# Designing a minibinder around a tryptophan on an SCP2 domain

A tryptophan, with phenylalanines nearby, gives this site its greasy character. The target is an SCP2 sterol-binding domain-containing protein from Nocardia jiangxiensis, and the binder is a 64-residue minibinder with three helices. Every structure and binding effect described here is computed, not measured.

Target: MHAAGEFPQLGEGRASGEGEFLRSAQARWDRPGHRRAVSFLSEQGAAAEQFRAEWALVFVADSLEPDALRNLAVDYEFHIDDSVARMRISDGRAEITTGTSEIPATAVLRSDAATVGAIAGGRLTVTDAVMHGRIRPEGDPEALQTLLTLLNTQVKSLVAQVGGPERSGTA

Starting binder: MLSEKKKEKLKKQFNRLLKKYGGFDEEDLKLADEIFDFAAKFAKKDPKYLIYAFQAYEYIYERR

Predicted complex (target, then binder):
């Protein structure tokens, strides 16, 4: 599917928040100092892919609703290729930190940057990634069920807000 | 919704990741702050703009 050529849909939002965002982004991104950062963000390569994958993880974690996290006090560990991140859930919040910890994680998810990117882009669901072995869970089964449910639900919600499933058919 | 508290936490993570993977020094991170602040301005209406903070270039580039 090559819907990328349907950018007139984005341009049609000229007076909307999306159109305002795109116009403002272009004016700001054309400044010399911003081009370096934007150039990195668009690179093909392991470092840029790792950045994008870990940023997606951070954003999803921050977006988890406090009500869904209430009464959880648990540590998860994520391996994305060679990178390690920890998600600590406590006090109705999920926070991401870099690196391993001396405190054992309750559960671990192993994957790679390409899989995380596909999930963040809406091309793959968390559930399907687990079913196809692209996310490999390890650890306490109850903690894993909780985490995968939280992630699957929230990622689907964010993808619907960004791309909209109703646009994916013929756009 | 994006509160100022969440915005500051997300900005710290954004900068940490740019430093780790992009090799940005302190002056470069000031520029990255502007990219994040820009995306956060629009995330109040639609959180996709924070997902796209690192992809804002792709949005602009694809419109060209």
């Amino acid at each position: 599917m090559h819907a990328a050529g349907e950018f007139p849909q984005l341009g049609e939002g000229r007076a909307s928040g999306e159109g305002e965002f795109l116009r403002s982004a272009q004016a700001r991104w054309d400044r010399p100092g911003h081009r370096r950062a934007v150039s990195f963000l668009s690179e093909q390569g392991a470092a840029a892919e790792q950045f994008r994958a870990e940023w997606a993880l951070v954003f999803v974690a921050d977006s988890l609703e406090p009500d869904a996290l209430r009464n959880l006090a648990v540590d998860y560990e994520f391996h994305i290729d060679d990178s390690v991140a920890r998600m600590r859930i406590s006090d109705g919040r999920a926070e991401i930190t870099t690196g391993t910890s001396e405190i054992p994680a309750t559960a671990v998810l192993r994957s790679d940057a390409a899989t995380v990117g596909a999930i963040a882009g809406g091309r793959l669901t968390v559930t399907d990634a687990v079913m196809h072995g692209r996310i490999r869970p390890e650890g306490d089964p109850e903690a894993l069920q909780t985490l995968l449910t939280l992630l699957n639900t929230q990622v689907k919600s964010l993808v619907a807000q960004v791309g909209g499933p109703e646009r994916s058919g013929t756009a | 919704m994006l509160s100022e508290k969440k915005k500051e936490k997300l900005k710290k993570q954004f900068n940490r990741l740019l430093k780790k993977y992009g090799g940005f020094d302190e002056e470069d991170l000031k520029l990255a702050d502007e990219i994040f602040d820009f995306a956060a301005k629009f995330a109040k209406k639609d959180p996709k703009y924070l997902i796209y903070a690192f992809q804002a270039y792709e949005y602009i580039y694809e419109r060209r």

Each round makes several swaps in the current lead, initially the starting binder. Residues are the binder's unless marked as the target's.

## The second and third helices

Round 1. Do D28E, Y49P and F54L hurt predicted binding? D28 forms a salt bridge with target R36, Y49 hydrogen-bonds to the backbone of target G17 and E18, and F54 rests on target L41 and W55.

Result: No, it is essentially unchanged, so the lead stays. E28 keeps the bridge, L54 meets target L41 and R52, and P49 loses contact, suggesting that the tyrosine's bonds are dispensable.

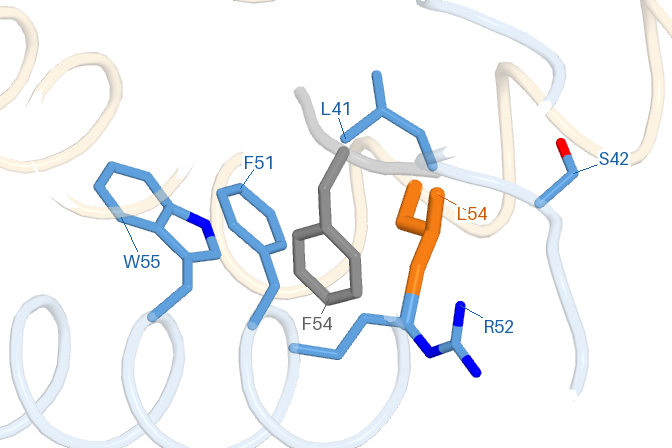
F54L near target L41, R52 and W55, with the old side chain gray, the new one orange and target residues blue. These views use one predicted model apiece and draw its polar contacts as dashes; the text follows the consensus of the predictions, so the two can differ.

Round 2. Could K9H, F42L and Y57E weaken the modelled interaction? K9 grazes target E95, F42 lies against target E20 and F21, and Y57 covers target V38.

Result: Yes, it likely weakens greatly, and no reliable pose emerges. A charge beside the target's valine may be costly, though no swap is tested alone.

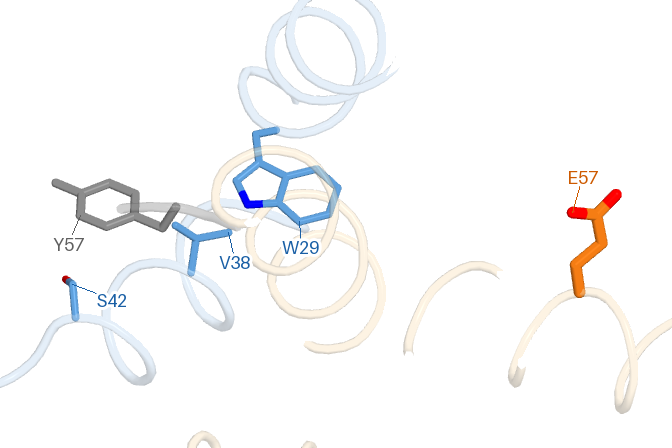
Y57E, overlaid on the earlier pose, near target W29, V38 and S42.

Round 3. How do F42S, Y49M, A56K and E62G affect the computed favourability of binding? F42 and Y49 both touch target F21, A56 brushes target W29, and E62 has no lasting partner.

Result: It is about the same, and the lead stays. S42 still reaches target F21, M49 finds target V162, and K56 pairs with target E18. Gains may offset losses, which include E34's bridge to target R28.

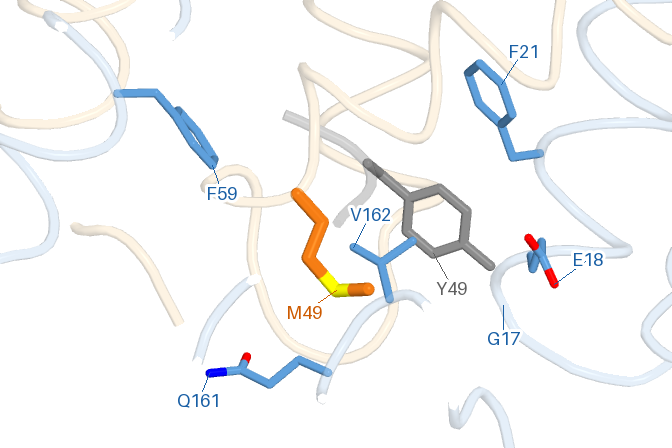
Y49M among target G17, E18, F21 and V162.

## The aromatic patch and its surroundings

Round 4. Is predicted complex formation favoured or disfavoured by K9R, L17W, L18R and L31A? K9 is peripheral, L17 nestles against target F51, E54 and W55, L18 against target F40 and F51, and L31 against target G33.

Result: Strongly disfavoured, with no dependable pose. Bulk at 17 and charge at 18 plausibly disrupt the fit of leucines against aromatic rings.

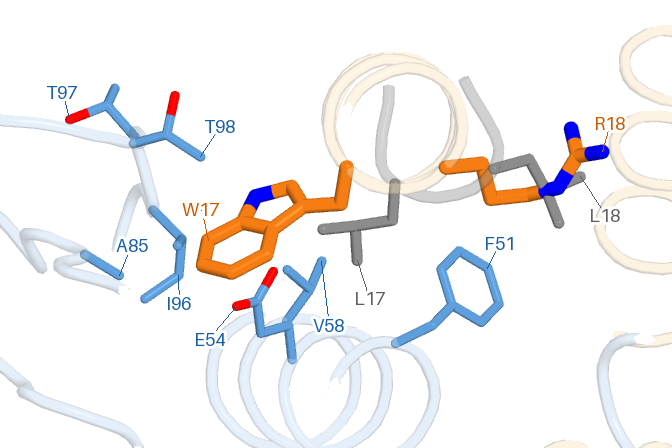
L17W and L18R near target F51, E54 and V58.

Round 5. Does the F42Y, Y52V, Y57T variant gain or lose predicted affinity? The old residues contact target E20 and F21, V162, and V38, respectively.

Result: Neither, so the lead stays. Y42 retains target F21, V52 adds target E18, F21 and L22, and T57 moves to target L41 and S42. Smaller side chains seem tolerable at 52 and 57 here.

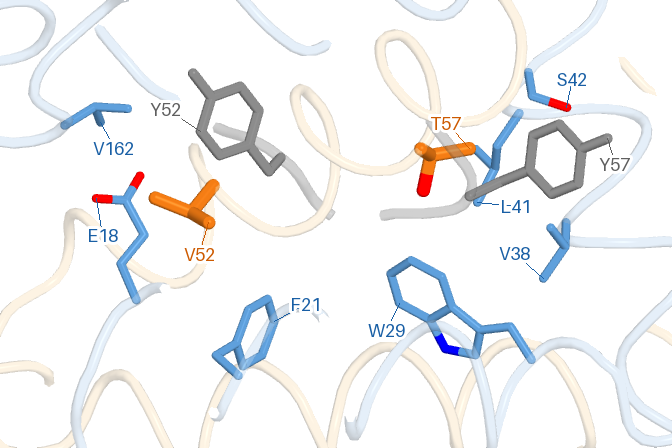
Y57T and Y52V near target F21, L41, S42 and V162.

Round 6. Do K41D, Y49P, L50I and E62L hurt modelled binding? K41 and E62 lack steady partners, Y49 touches target G17, E18 and F21, and L50 leans on target F59 while its backbone bonds to target W55.

Result: No, it is essentially unchanged, and the lead stays. The pose shifts, and among the new residues only I50 holds a contact, with target F59. Tyrosine 49 again looks optional.

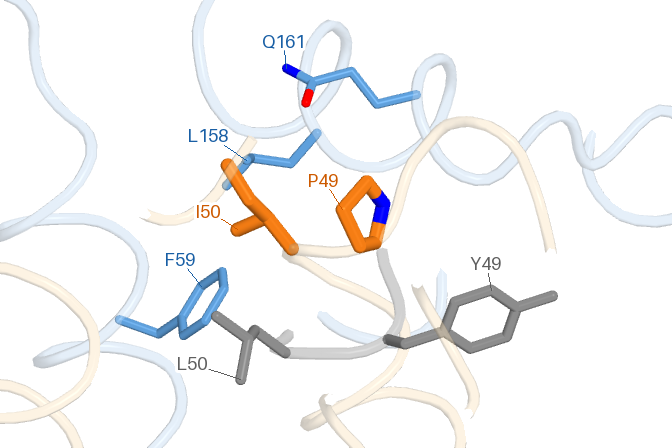
Y49P and L50I near target F59, L158 and Q161, with the old binder overlaid on the new pose.

Round 7. Could K6Y, F38H, Y49F and E62D weaken the predicted interaction? K6 bonds to target D62's backbone, F38 spans target F21, S24, A25, R28 and W29, Y49 bonds to the target's backbone, and E62 is free.

Result: Yes, it likely weakens. Y6 and F49 lose their hydrogen bonds, while H38 gains one to target S24 but leaves target W29. E34's bridge to target R28 also goes. The cost may be cumulative.

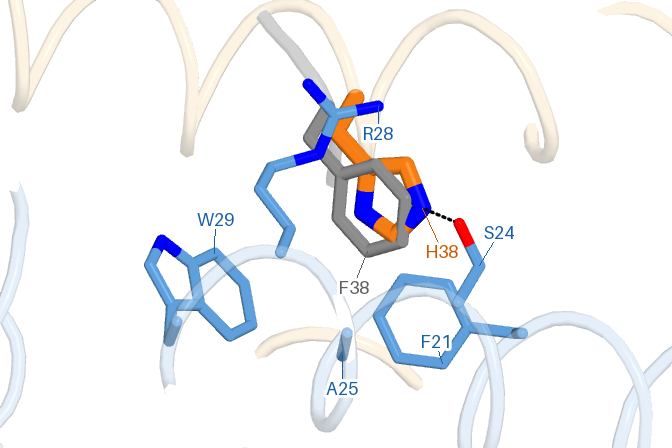
F38H beside target F21, S24, R28 and W29.

Round 8. How do L17M, L50F, E62A and R63L affect computed binding favourability? L17 sits on the aromatic patch, L50 on target F59, E62 is unpartnered, and R63 skims target L10.

Result: It goes down sharply. M17 and F50 keep similar side-chain neighbours, but the pose shifts and Q13 loses its bond to target I96's backbone. A bulkier residue 50 may displace the binder.

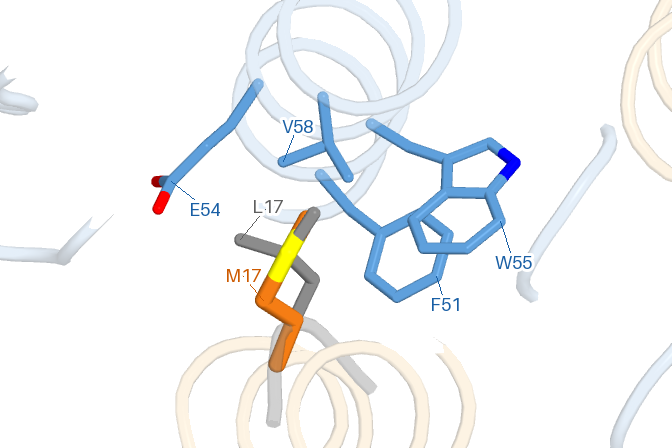
L17M against target F51, E54, W55 and V58.

## Around the target's R28, F59 and Q161

Round 9. Do L31I, F38D, K48R and I51Y favour or disfavour the modelled complex? L31 touches target G33, F38 lies along target R28 and W29, K48 bridges to target E18, and I51 meets target F59.

Result: They favour it, and this variant becomes the lead. I31 adds target H34, D38 pairs with target R28 and bonds to target S24, R48 bonds to target Q161's backbone, and Y51 spreads across target W55, A56 and F59. Complementary charge and broader aromatic coverage could both contribute.

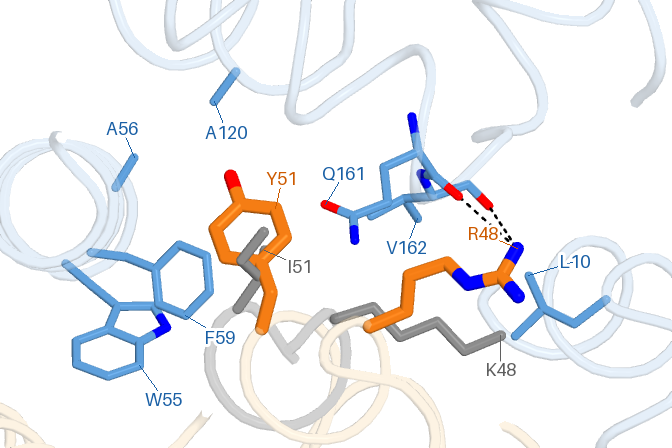
K48R and I51Y near target W55, A56, F59 and Q161.

Round 10. Does the R48K, Y49P, E58M variant gain or lose predicted affinity? R48 contacts target L10, Q161 and V162, Y49 now touches target F7, and E58 touches target S42.

Result: It loses affinity. K48 keeps target Q161 without the hydrogen bond, P49 disengages, and M58 meets target R52. E34's bridge to target R28 disappears too, so the cause is unclear.

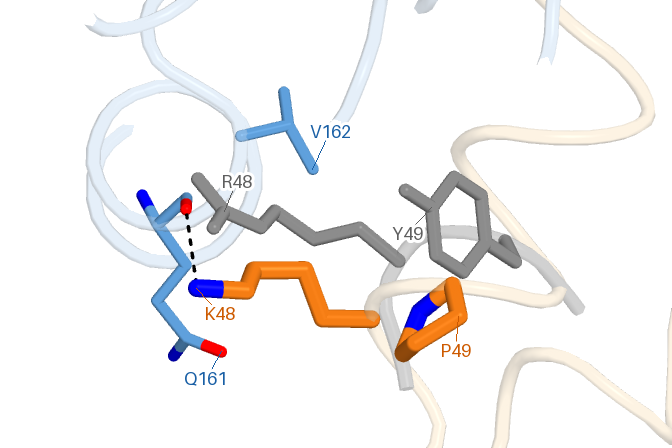
R48K and Y49P near target Q161 and V162, with the old binder overlaid on the new pose.

Round 11. Do P47I, R48K and Y49D hurt computed binding? P47 only brushes target F59, R48 bonds to target Q161, and Y49 rests on target F7.

Result: No, they help, and the variant takes the lead. In a shifted pose, I47 contacts target F59 and D62, K48 bonds to target S157, and D49 grazes target Q161. R48K also appears in round 10, so the gain probably depends on its companions, perhaps isoleucine's fuller hydrophobic contact.

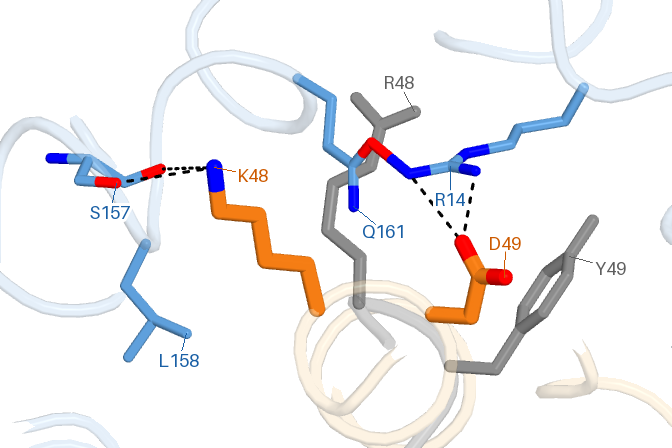
R48K and Y49D near target R14, S157 and Q161, with the old binder overlaid on the new pose.

## The first helix and the rim

Round 12. Could K6R, F42K and Y59F weaken the modelled interaction? K6 pairs with target D62, F42 covers target G17, E20 and F21, and Y59 meets target F7 and P8.

Result: Yes, probably by a lot. R6 keeps the bridge, but K42 retains only target E20, and F59 just skims target R14. Losing nonpolar contact at 42 and 59 may explain it.

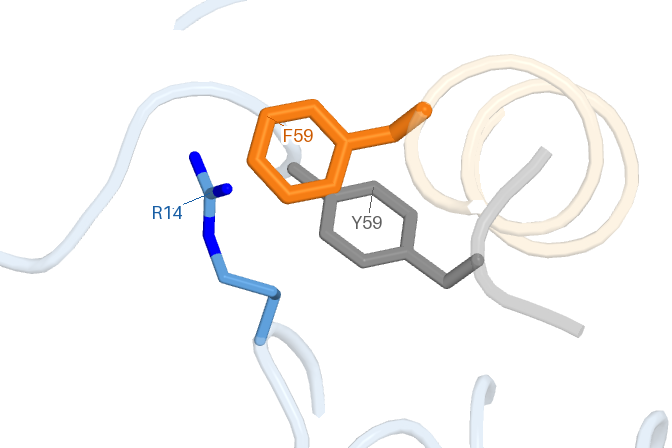
Y59F near target R14, with the old binder overlaid on the new pose.

Round 13. How do K6N, K20E and Y57I affect predicted binding favourability? K6 bridges to target D62, K20 to target E54, and Y57 touches target F21, A25, V38, L41 and S42.

Result: It goes up, making this the lead. N6 hydrogen-bonds to target D62, E20 rests on target T98, and I57 fits against target W29 and L41, as I35 gains target W29 and V38. Snugger hydrophobic packing may outweigh the lost salt bridges.

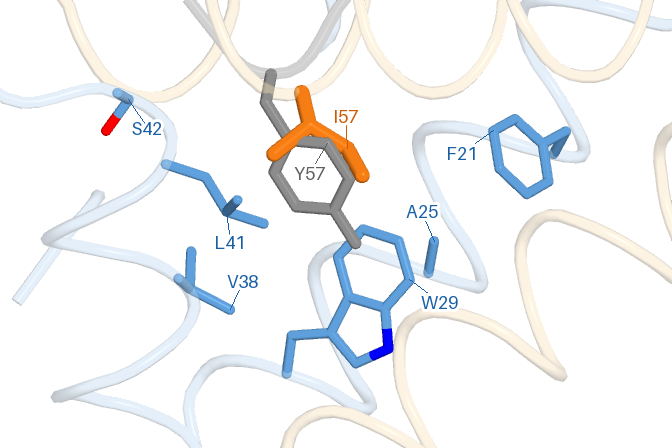
Y57I among target W29, V38 and L41.

## The third helix and the connecting loops

Round 14. Is the computed complex favoured or disfavoured by F42L, Y52R and Q55M? F42 covers target G17, E18 and F21, Y52 bonds to target E18, and Q55 contacts target V162 and R167.

Result: Disfavoured. L42 keeps only target F21, R52 leaves target E18 and bonds to target A160's backbone, and M55 makes only glancing contact. The thinner interface probably matters.

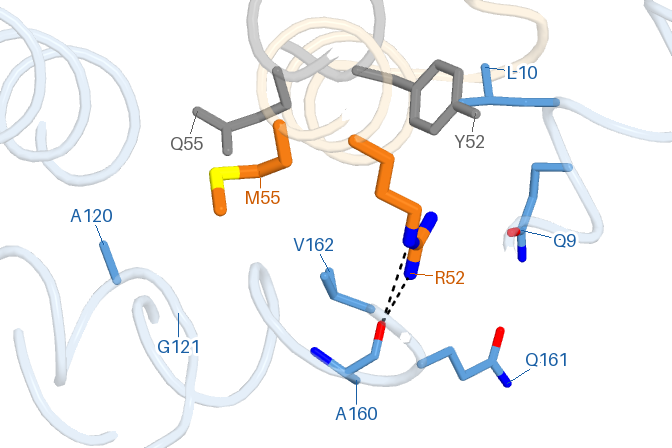
Y52R and Q55M near target A120, A160 and V162.

Round 15. Does the I47L, F54I, E58Q, I60Y variant gain or lose predicted affinity? I47 and F54 share target F59, F54 also meets target W55, E58 pairs with target R52, and I60 touches target L22 and Q26.

Result: It loses a great deal, and no trustworthy pose remains. Removing a charge pair while reshaping the hydrophobic face may be too much.

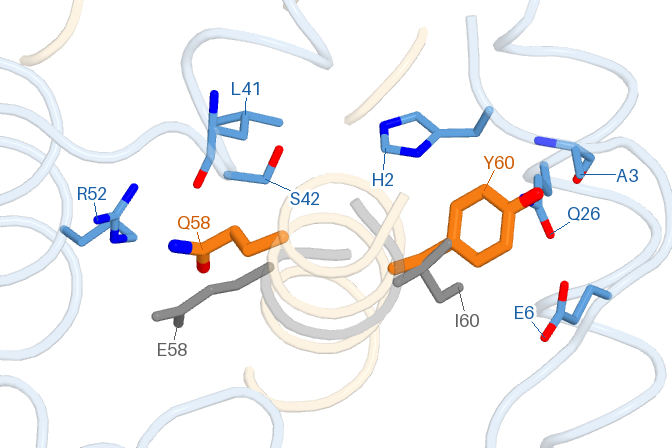
E58Q and I60Y, overlaid on the earlier pose, near target Q26, S42 and R52.

Round 16. Do F42K, Y52A, Q55F and Y59F hurt modelled binding? F42 and Y52 both contact target E18, Q55 meets target V162, and Y59 lies against target L10 and R167.

Result: Yes, severely, leaving no reliable pose. F42K and Y59F recur from round 12, which casts suspicion on the pair without separating them.

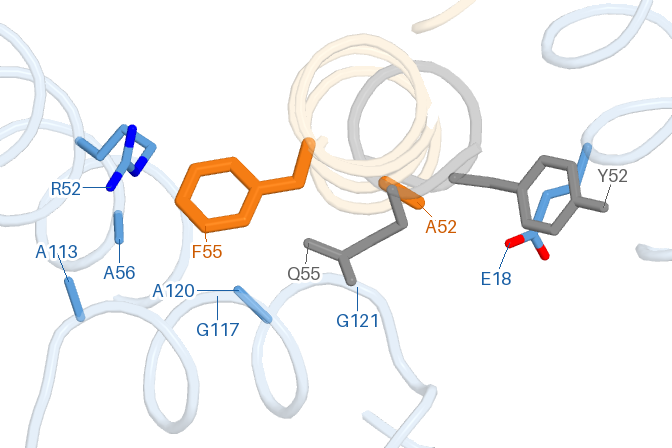
Y52A and Q55F near target E18, A56 and A120.

Round 17. Could G23Q, D38N and F42E weaken the predicted interaction? G23, in a loop, grazes target R36, D38 binds target R28 and W29, and F42 covers target G17, E18 and F21.

Result: Yes, it likely weakens greatly, and the pose is uncertain. Asparagine cannot form a salt bridge, glutamate may repel target E18, and the loop may need glycine's flexibility.

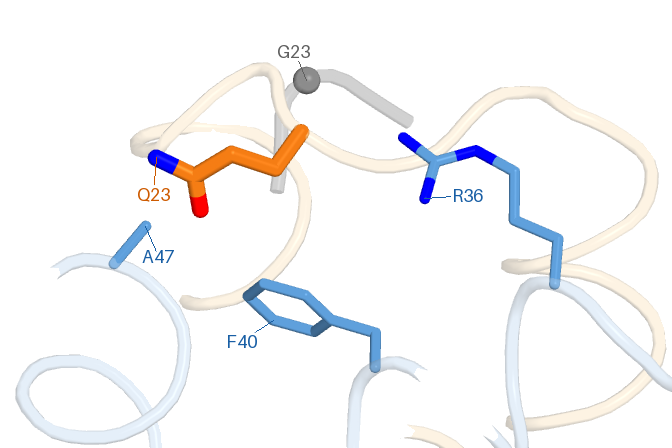
G23Q, overlaid on the earlier pose, near target R36, F40 and A47.

Round 18. How do K45D, I47Q, I57S and R64S affect computed binding favourability? K45 sits near the like-charged target R14, I47 contacts target F59 and D62, I57 contacts target W29 and L41, and R64 is free.

Result: It falls steeply. The pose shifts, D45 finds no partner, and Q47 and S57 make only faint contact. Lost hydrophobic packing probably outweighs any relief of repulsion.

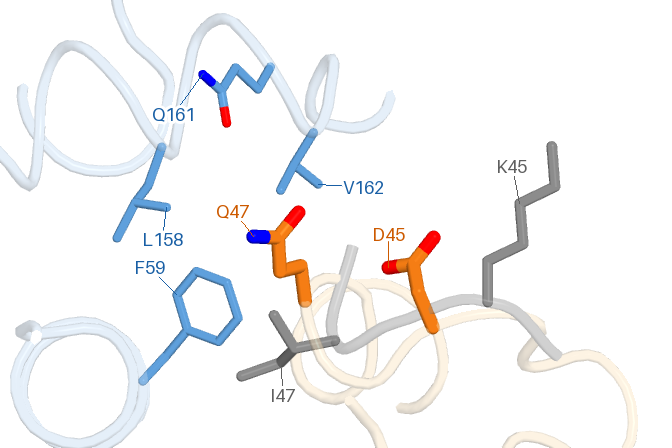
I47Q and K45D near target F59, L158 and Q161, with the old binder overlaid on the new pose.

## What the target wants

The best design comes from round 13, with a confidently modelled interface and much better predicted binding than the start. It carries K6N, K20E, L31I, F38D, P47I, Y49D, I51Y and Y57I, with lysine restored at 48.

Final binder: MLSEKNKEKLKKQFNRLLKEYGGFDEEDLKIADEIFDDAAKFAKKDIKDLYYAFQAIEYIYERR

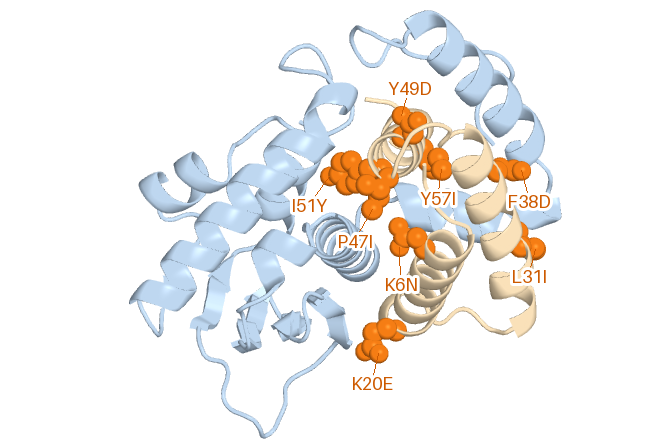
The final complex, with the target pale blue, the binder pale orange and changed side chains as orange spheres.

The predictions favour a hydrophobic centre. F14, L17, L18 and F24 cover the patch formed by target F40, F51 and W55, while I47, L50, Y51 and F54 surround target F59. Isoleucines at 35 and 57 suit target W29, and F42 covers target F21.

Around that centre, they favour acids at 28, 38 and 58, facing target R36, R28 and R52, and hydrogen bonds from Q13, Y21 and Y52. Position 49 tolerates variety, though its final aspartate pairs with target R14.

They disfavour variants with charge at 18, 42 or 57, extra bulk at 17 or 50, or polar replacements for both I47 and I57. Because swaps always come in groups, these single-position preferences remain inferences.